Editing a nanobody against Thiamine S protein

The surface of Thiamine S protein that this nanobody covers combines short helical stretches with neighboring loops, and mixes hydrophobic side chains with charged ones. The structures and outcomes described here are computer predictions about the interface, not measurements.

Target sequence: MNVKLSGNLARFVNYKKELVLATAGLNTVHDALLKLVETYPALKDIVFDKAGRVKNGYLISLNGRRVDPNTHVEKIAESDCIDVFTAIAGG

Starting nanobody: QVQLVESGGGLVQAGGTLKLSCAASGSIDRIKFMAWYRQAPGKQRELVASITDDDRTYYADSVKGRFTISKDNAENTLYLRMNSLKPEDTAVYYCKALITVDEDFHLYWGQGTQVTVSS

Predicted complex (target, then binder):
């Protein structure tokens, strides 16, 4: 599956805007994001809070549809794409 | 060092009731999320029901109204009460949990417990 990061997050993955993630053993969007930050540890404290929730400052989409990863119910498949956007523009 | 152990599976006739348990042991600060998944022969593993640490629940449509998820935070145990069981509920049932230890978090899976519903 593919994960696309907003430009400000891309700096932590050597400016790769699209990353390929193996789906074996992964069931949900939250699982996929957790696997992503295991692969790129610099993202862990940026994307997740200490309780293992994706921080509220991000919008997460699955194939163009907004999802809440913290419900742990959004299923993923090998051909899916997750987009991670900053929820509020500006700074 | 954290382990999830499922129990309560078995053989039951259609229309019957079972209660599954999943006990978490080890060094645990908090369980943030727990779920039951099941896998029938020849099928992909599917989410059955889940509960968050703030008690928000989810049920798959196929079990809504028949199954009840609950937890005991003091015992670090997840339950699934399964009423009105059908042969299509036959599967291995797995426990999944997101658990925090010392300001870190990990996903854990149990080994599974078999549920067989005879017609």
């Amino acid at each position: 599956m593919n994960v696309k990061l907003s430009g400000n997050l891309a700096r932590f993955v050597n400016y790769k805007k699209e990353l390929v993630l193996a789906t074996a053993g992964l069931n949900t969007v939250h699982d996929a994001l957790l696997k992503l930050v295991e692969t790129y540890p610099a993202l862990k404290d940026i994307v997740f809070d200490k309780a293992g929730r994706v921080k509220n400052g991000y919008l997460i989409s699955l194939n163009g549809r907004r999802v809440d990863p913290n419900t742990h119910v959004e299923k993923i498949a090998e051909s899916d794409c997750i987009d991670v956007f900053t929820a509020i523009a500006g700074g | 060092q954290v382990q999830l152990v499922e129990s309560g599976g078995g053989l039951v006739q259609a229309g019957g009731t079972l209660k599954l348990s999943c006990a978490a042991s080890g060094s645990i600060d908090r369980i943030k999320f727990m779920a039951w998944y099941r896998q029938a022969p020849g099928k992909q593993r599917e989410l059955v029901a889940s509960i968050t640490d703030d008690d928000r629940t989810y049920y798959a449509d196929s079990v809504k109204g028949r199954f009840t998820i609950s937890k005991d935070n003091a015992e670090n145990t997840l339950y699934l009460r399964m009423n009105s069981l059908k042969p299509e509920d036959t599967a291995v049932y797995y426990c999944k949990a997101l658990i925090t230890v010392d300001e870190d978090f990990h996903l854990y899976w149990g080994q599974g417990t078999q549920v067989t519903v005879s017609s």

Residues are numbered sequentially along each chain, without an antibody numbering scheme. Every edit is in the nanobody, mostly in its binding loops, CDR1 to CDR3. Each mutant is made from and compared with the incumbent, the best design so far.

What does H106G do in CDR3, where the histidine has no steady contact with the target? The modelled interaction stays about the same, and the starting design remains the incumbent. Glycine makes no steady contact either, so this side chain seems dispensable.

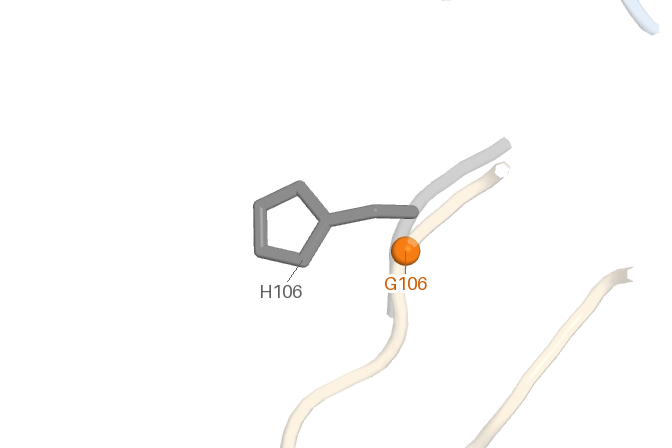
H106G has no target residue near enough to draw; close-ups show old side chains in gray, new ones in orange and target residues in blue. Dashes in these pictures mark polar contacts in a single prediction; the text counts only contacts that most of the models share.

What if F33N replaces a CDR1 ring resting on target H72, while F105W enlarges a CDR3 ring nestled among target L34, K44, F48 and G52? The pair is predicted to destabilize the complex and is dropped. No reliable binding arrangement emerges. Asparagine may offer too little hydrophobic surface, or tryptophan may be too bulky.

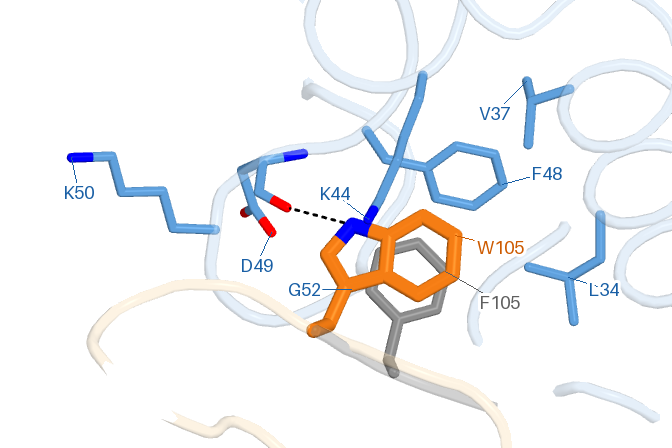
F105W beside target L34, K44, F48 and G52.

How does H106G fare alongside K32N, which changes a CDR1 lysine lying against target A51? The modelled interaction gets much stronger, and this mutant becomes the incumbent. N32 still touches A51 and now hydrogen-bonds to its backbone. The backbone of nanobody F105 gains a hydrogen bond to target K44, while T100 loses its packing on A51. Since H106G alone changes little, K32N probably drives the gain, perhaps by fitting this loop more closely.

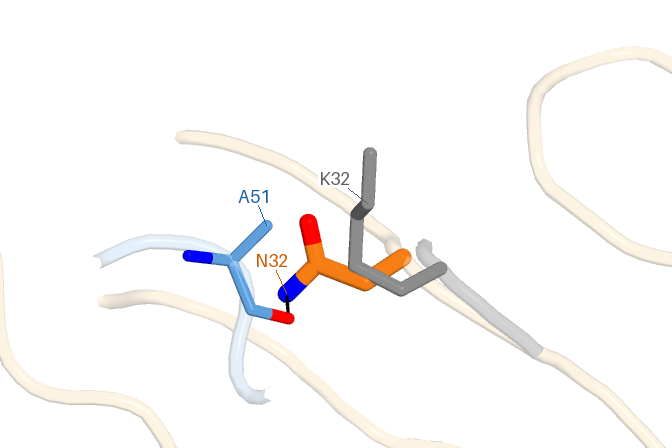
K32N next to target A51.

What follows from F105D and L107G, which replace the CDR3 ring among target L34, K44, F48 and G52 and a leucine also touching L34? They are computed to be highly unfavorable and are discarded. The nanobody has no dependable placement, plausibly because a charge and a missing side chain leave the hydrophobic patch uncovered.

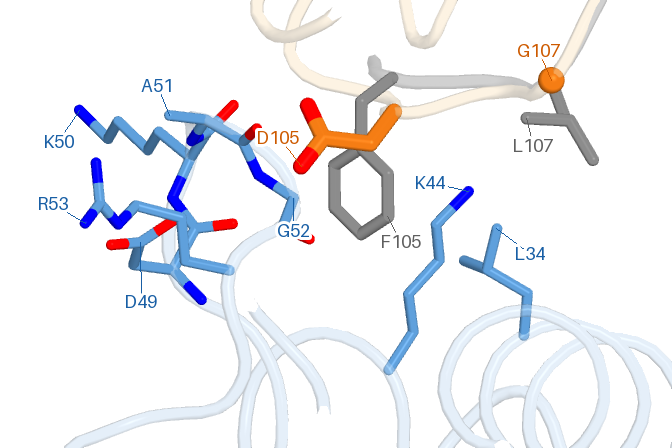
F105D and L107G laid onto the earlier design's pose, near target L34, K44 and G52.

Do R30E in CDR1 and D53I in CDR2 matter, when the old residues only graze target A51 and R53, respectively? Predicted stability is essentially unchanged, so the incumbent stays. Neither new residue makes steady contact, suggesting that both positions are peripheral in this design.

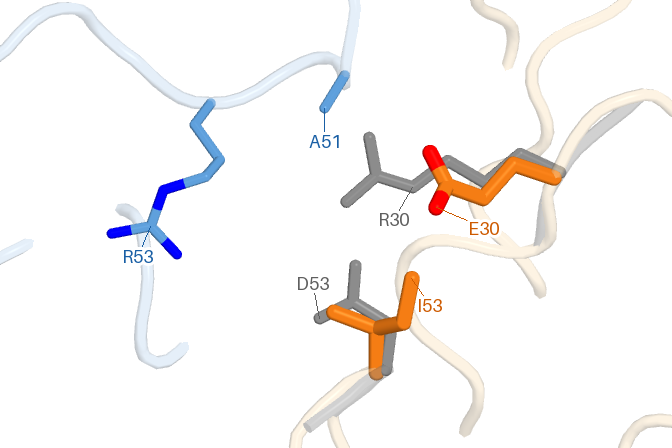
R30E and D53I with target A51 and R53.

What happens when F33R replaces the ring on target H72 and F105P replaces the ring beside target L34 and F48? The modelled interaction gets far weaker, and neither edit is kept. No convincing docked structure results. Arginine brings charge to a packing site, while proline removes a ring and constrains the backbone; either could be responsible.

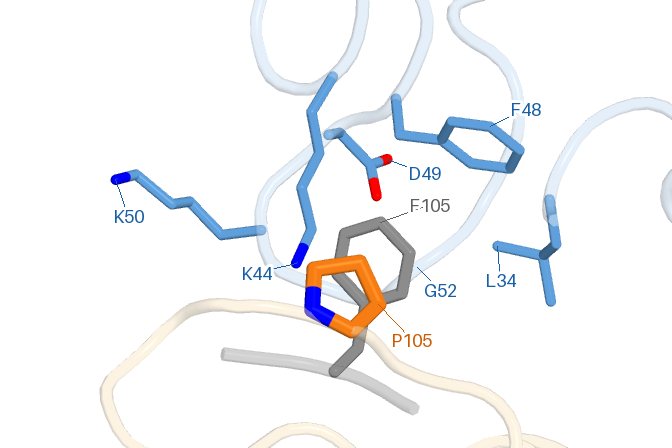
F105P among target L34, K44, F48 and G52.

What comes of S50L, at a CDR2 serine with no steady target contact? It is predicted to stabilize the complex and joins the incumbent. The leucine packs against target H72, apparently bridging a space that serine is too short to fill.

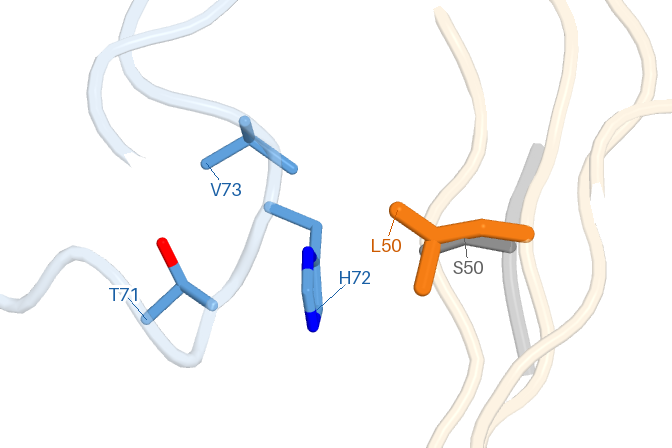
S50L facing target T71, H72 and V73.

How does the complex respond to F33Y, at the ring on target H72, plus T100R, at a CDR3 threonine now hydrogen-bonded to the backbone of target K50? The combination is computed to be unfavorable and is set aside. Both contacts survive, and nanobody L107 and W109 gain packing on target D31 and N27, respectively. However, N32 loses its packing on target A51, and L98 leaves target H30 and G52. The larger side chains may shift how the nanobody sits.

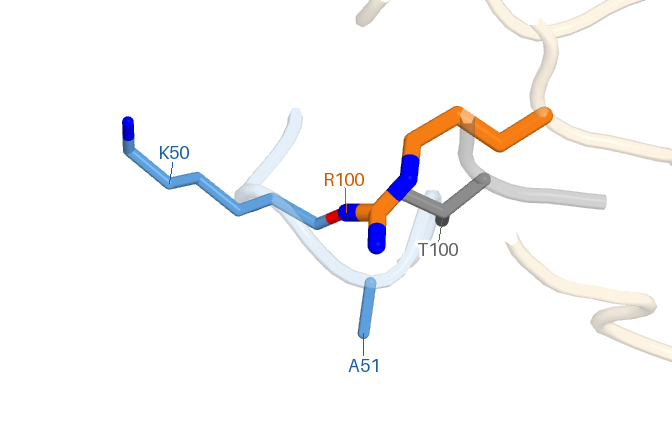
T100R beside target K50 and A51.

What about F105N with L107P, changing both CDR3 residues that cover target L34? A large destabilization is predicted, and the incumbent stands. The mutant cannot be placed with confidence, probably because a small polar amide and a proline cover this hydrophobic area poorly.

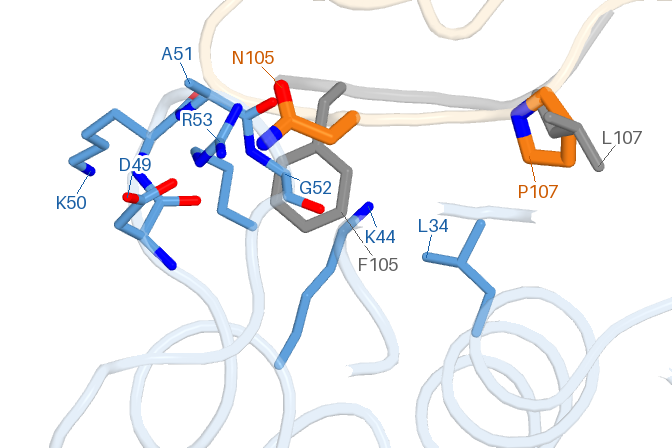
F105N and L107P laid onto the earlier design's pose, near target L34, K44 and G52.

And what does L107P do alone, replacing just the leucine on target L34? The modelled interaction gets weaker, so the leucine stays. Proline still touches L34, but nanobody L98 loses target H30 and T100 loses its bond to target K50, suggesting a distorted CDR3. The milder loss here implies that F105N adds damage of its own in the preceding mutant.

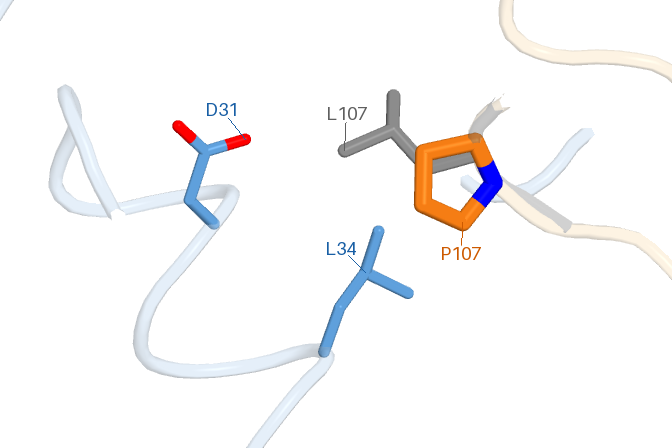
L107P with target D31 and L34.

What is the effect of R56H, at a CDR2 arginine hydrogen-bonded to the backbone of target N70? It is computed to be roughly neutral and is not adopted. Histidine makes no steady contact, and the bond from T100 to target K50 also disappears. Neither bond seems essential.

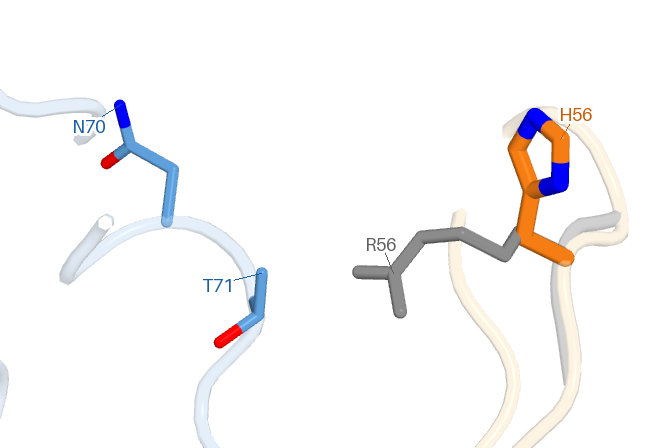
R56H near target N70 and T71.

How do F33M, at the ring on target H72, and T52L, at a CDR2 threonine without steady contact, work together? The modelled interaction gets stronger, making this the new incumbent. Methionine keeps the packing on H72, and leucine brushes target N70, T71 and H72. Flexible hydrophobic side chains may follow this surface better, although neither edit can be credited separately.

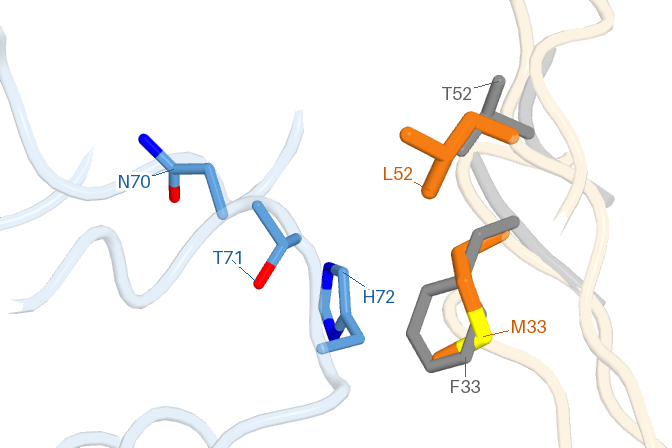
F33M and T52L around target N70, T71 and H72.

Does L107I alter anything at the leucine resting on target L34? Predicted stability hardly moves, and the incumbent is retained. Isoleucine also packs on L34, as might be expected of an equally sized hydrophobic residue.

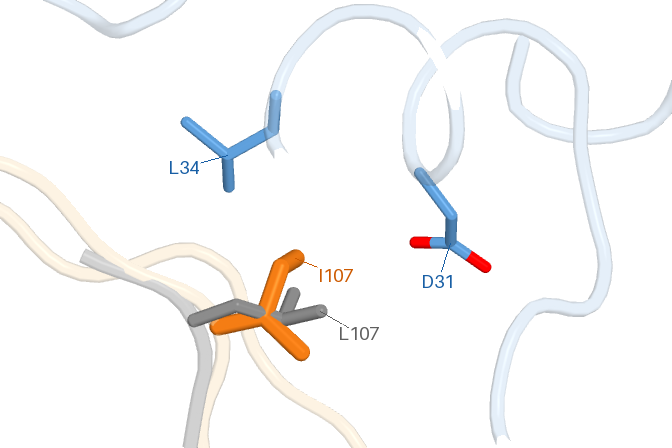
L107I beside target D31 and L34.

What if that same edit on target L34, L107I, comes with D55G, at a CDR2 aspartate lacking steady contact? The modelled interaction holds about level, and neither is carried forward. Glycine makes no steady contact, and isoleucine now only skims target D31 and L34, so position 107 appears to tolerate looser packing.

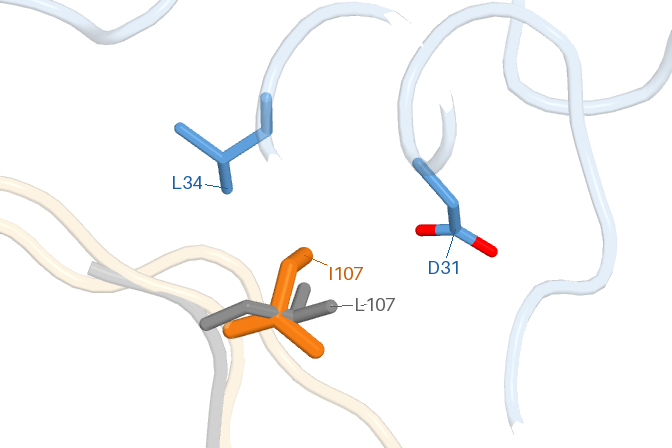
L107I from the double mutant, with target D31 and L34.

How do R30N and T100D fare, replacing an arginine that grazes target A51 and the threonine bonded to the backbone of target K50? They are predicted to destabilize the complex and are left behind. N30 has no steady contact, and D100 barely reaches K50 despite their opposite charges. With R30E tolerated in an earlier pair, T100D is the likelier cause, perhaps through a poor fit against the loop.

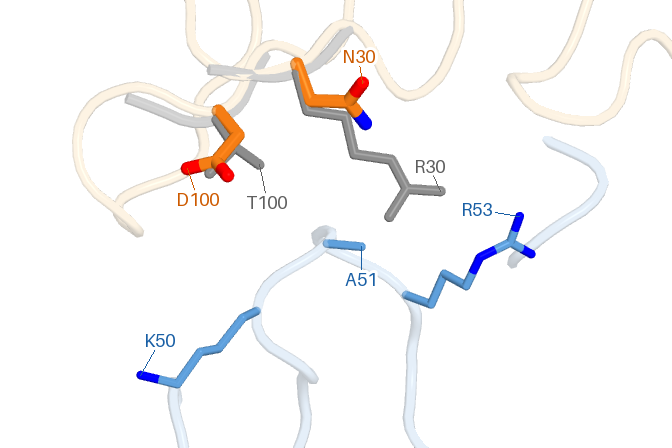
T100D and R30N near target K50, A51 and R53.

What results from L50S and D53L in CDR2, where the leucine now packs on target H72 and V73 and the aspartate now forms a salt bridge with target R53? The modelled interaction gets much weaker, and the incumbent holds. No trustworthy arrangement is found. Earlier designs dock with serine at 50 or isoleucine at 53, so the collapse may reflect losing both contacts together in this setting.

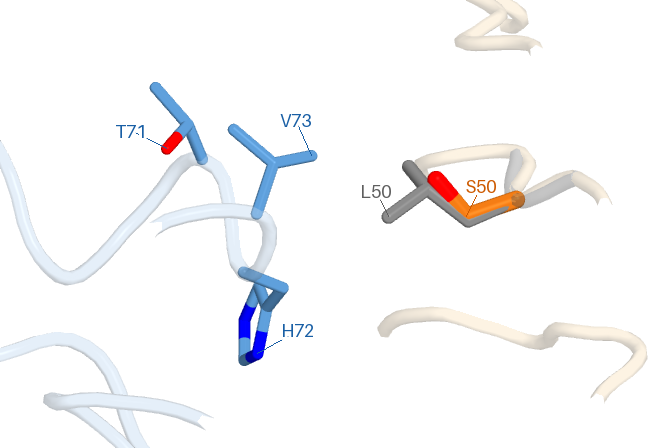
L50S laid onto the earlier design's pose, with target T71, H72 and V73.

What happens with N32R, at the asparagine bonded to target A51, plus Y58H, at a CDR2 tyrosine on target V73? The computed effect is about neutral, and the incumbent stays. Both packing contacts persist, and T100 regains packing on A51. Yet R32 sits near the like-charged target R53, and the hydrogen bonds from nanobody positions 32, 100 and 105 vanish. The contacts do not explain why this costs so little, and they caution against crediting the K32N gain to hydrogen bonds alone.

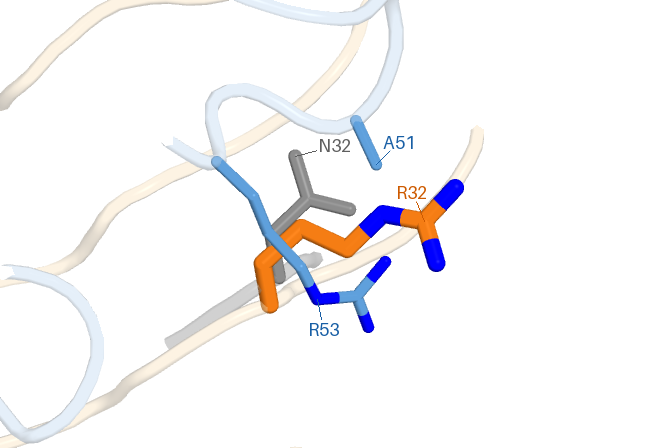
N32R with target A51 and R53.

The best design overall carries K32N, F33M, S50L, T52L and H106G. Its interface is confidently modelled, and its predicted interaction is much stronger than that of the starting nanobody.

Final nanobody: QVQLVESGGGLVQAGGTLKLSCAASGSIDRINMMAWYRQAPGKQRELVALILDDDRTYYADSVKGRFTISKDNAENTLYLRMNSLKPEDTAVYYCKALITVDEDFGLYWGQGTQVTVSS

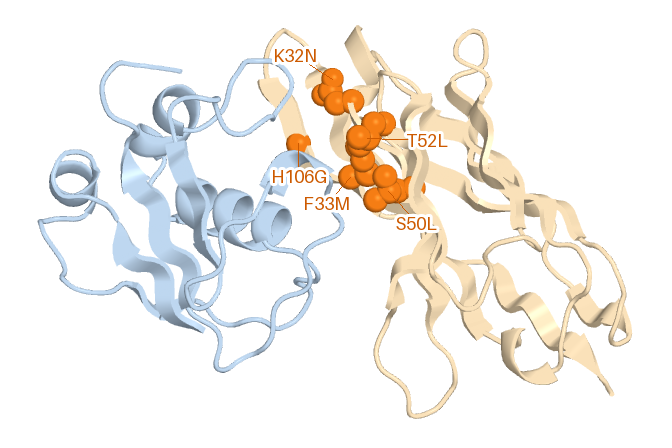
The whole final complex, with the target pale blue, the nanobody pale orange and side chains that differ from the start as orange spheres.

The predictions favor two hydrophobic anchors. In CDR3, F105 sits among target L34, K44, F48 and G52, supported by leucine or isoleucine at 107 and by L98 on target H30 and G52. On target H72 and V73, the favored cover is M33 and L50, with L52 at the edge and L47 and Y58 alongside.

Against the target loop holding K50 and A51, the predictions favor compact polar residues, N32 and T100, though arginine at 32 is tolerated in one pairing. The final model also has salt bridges from nanobody D53, K96, E103 and D104 to target R53, D31, K50 and K44, respectively, none tested individually.

The computed results argue against proline at 107 and against stripping L50 and D53 together. They also discourage replacing F105 or putting a charge at 100, although those edits always come paired with another.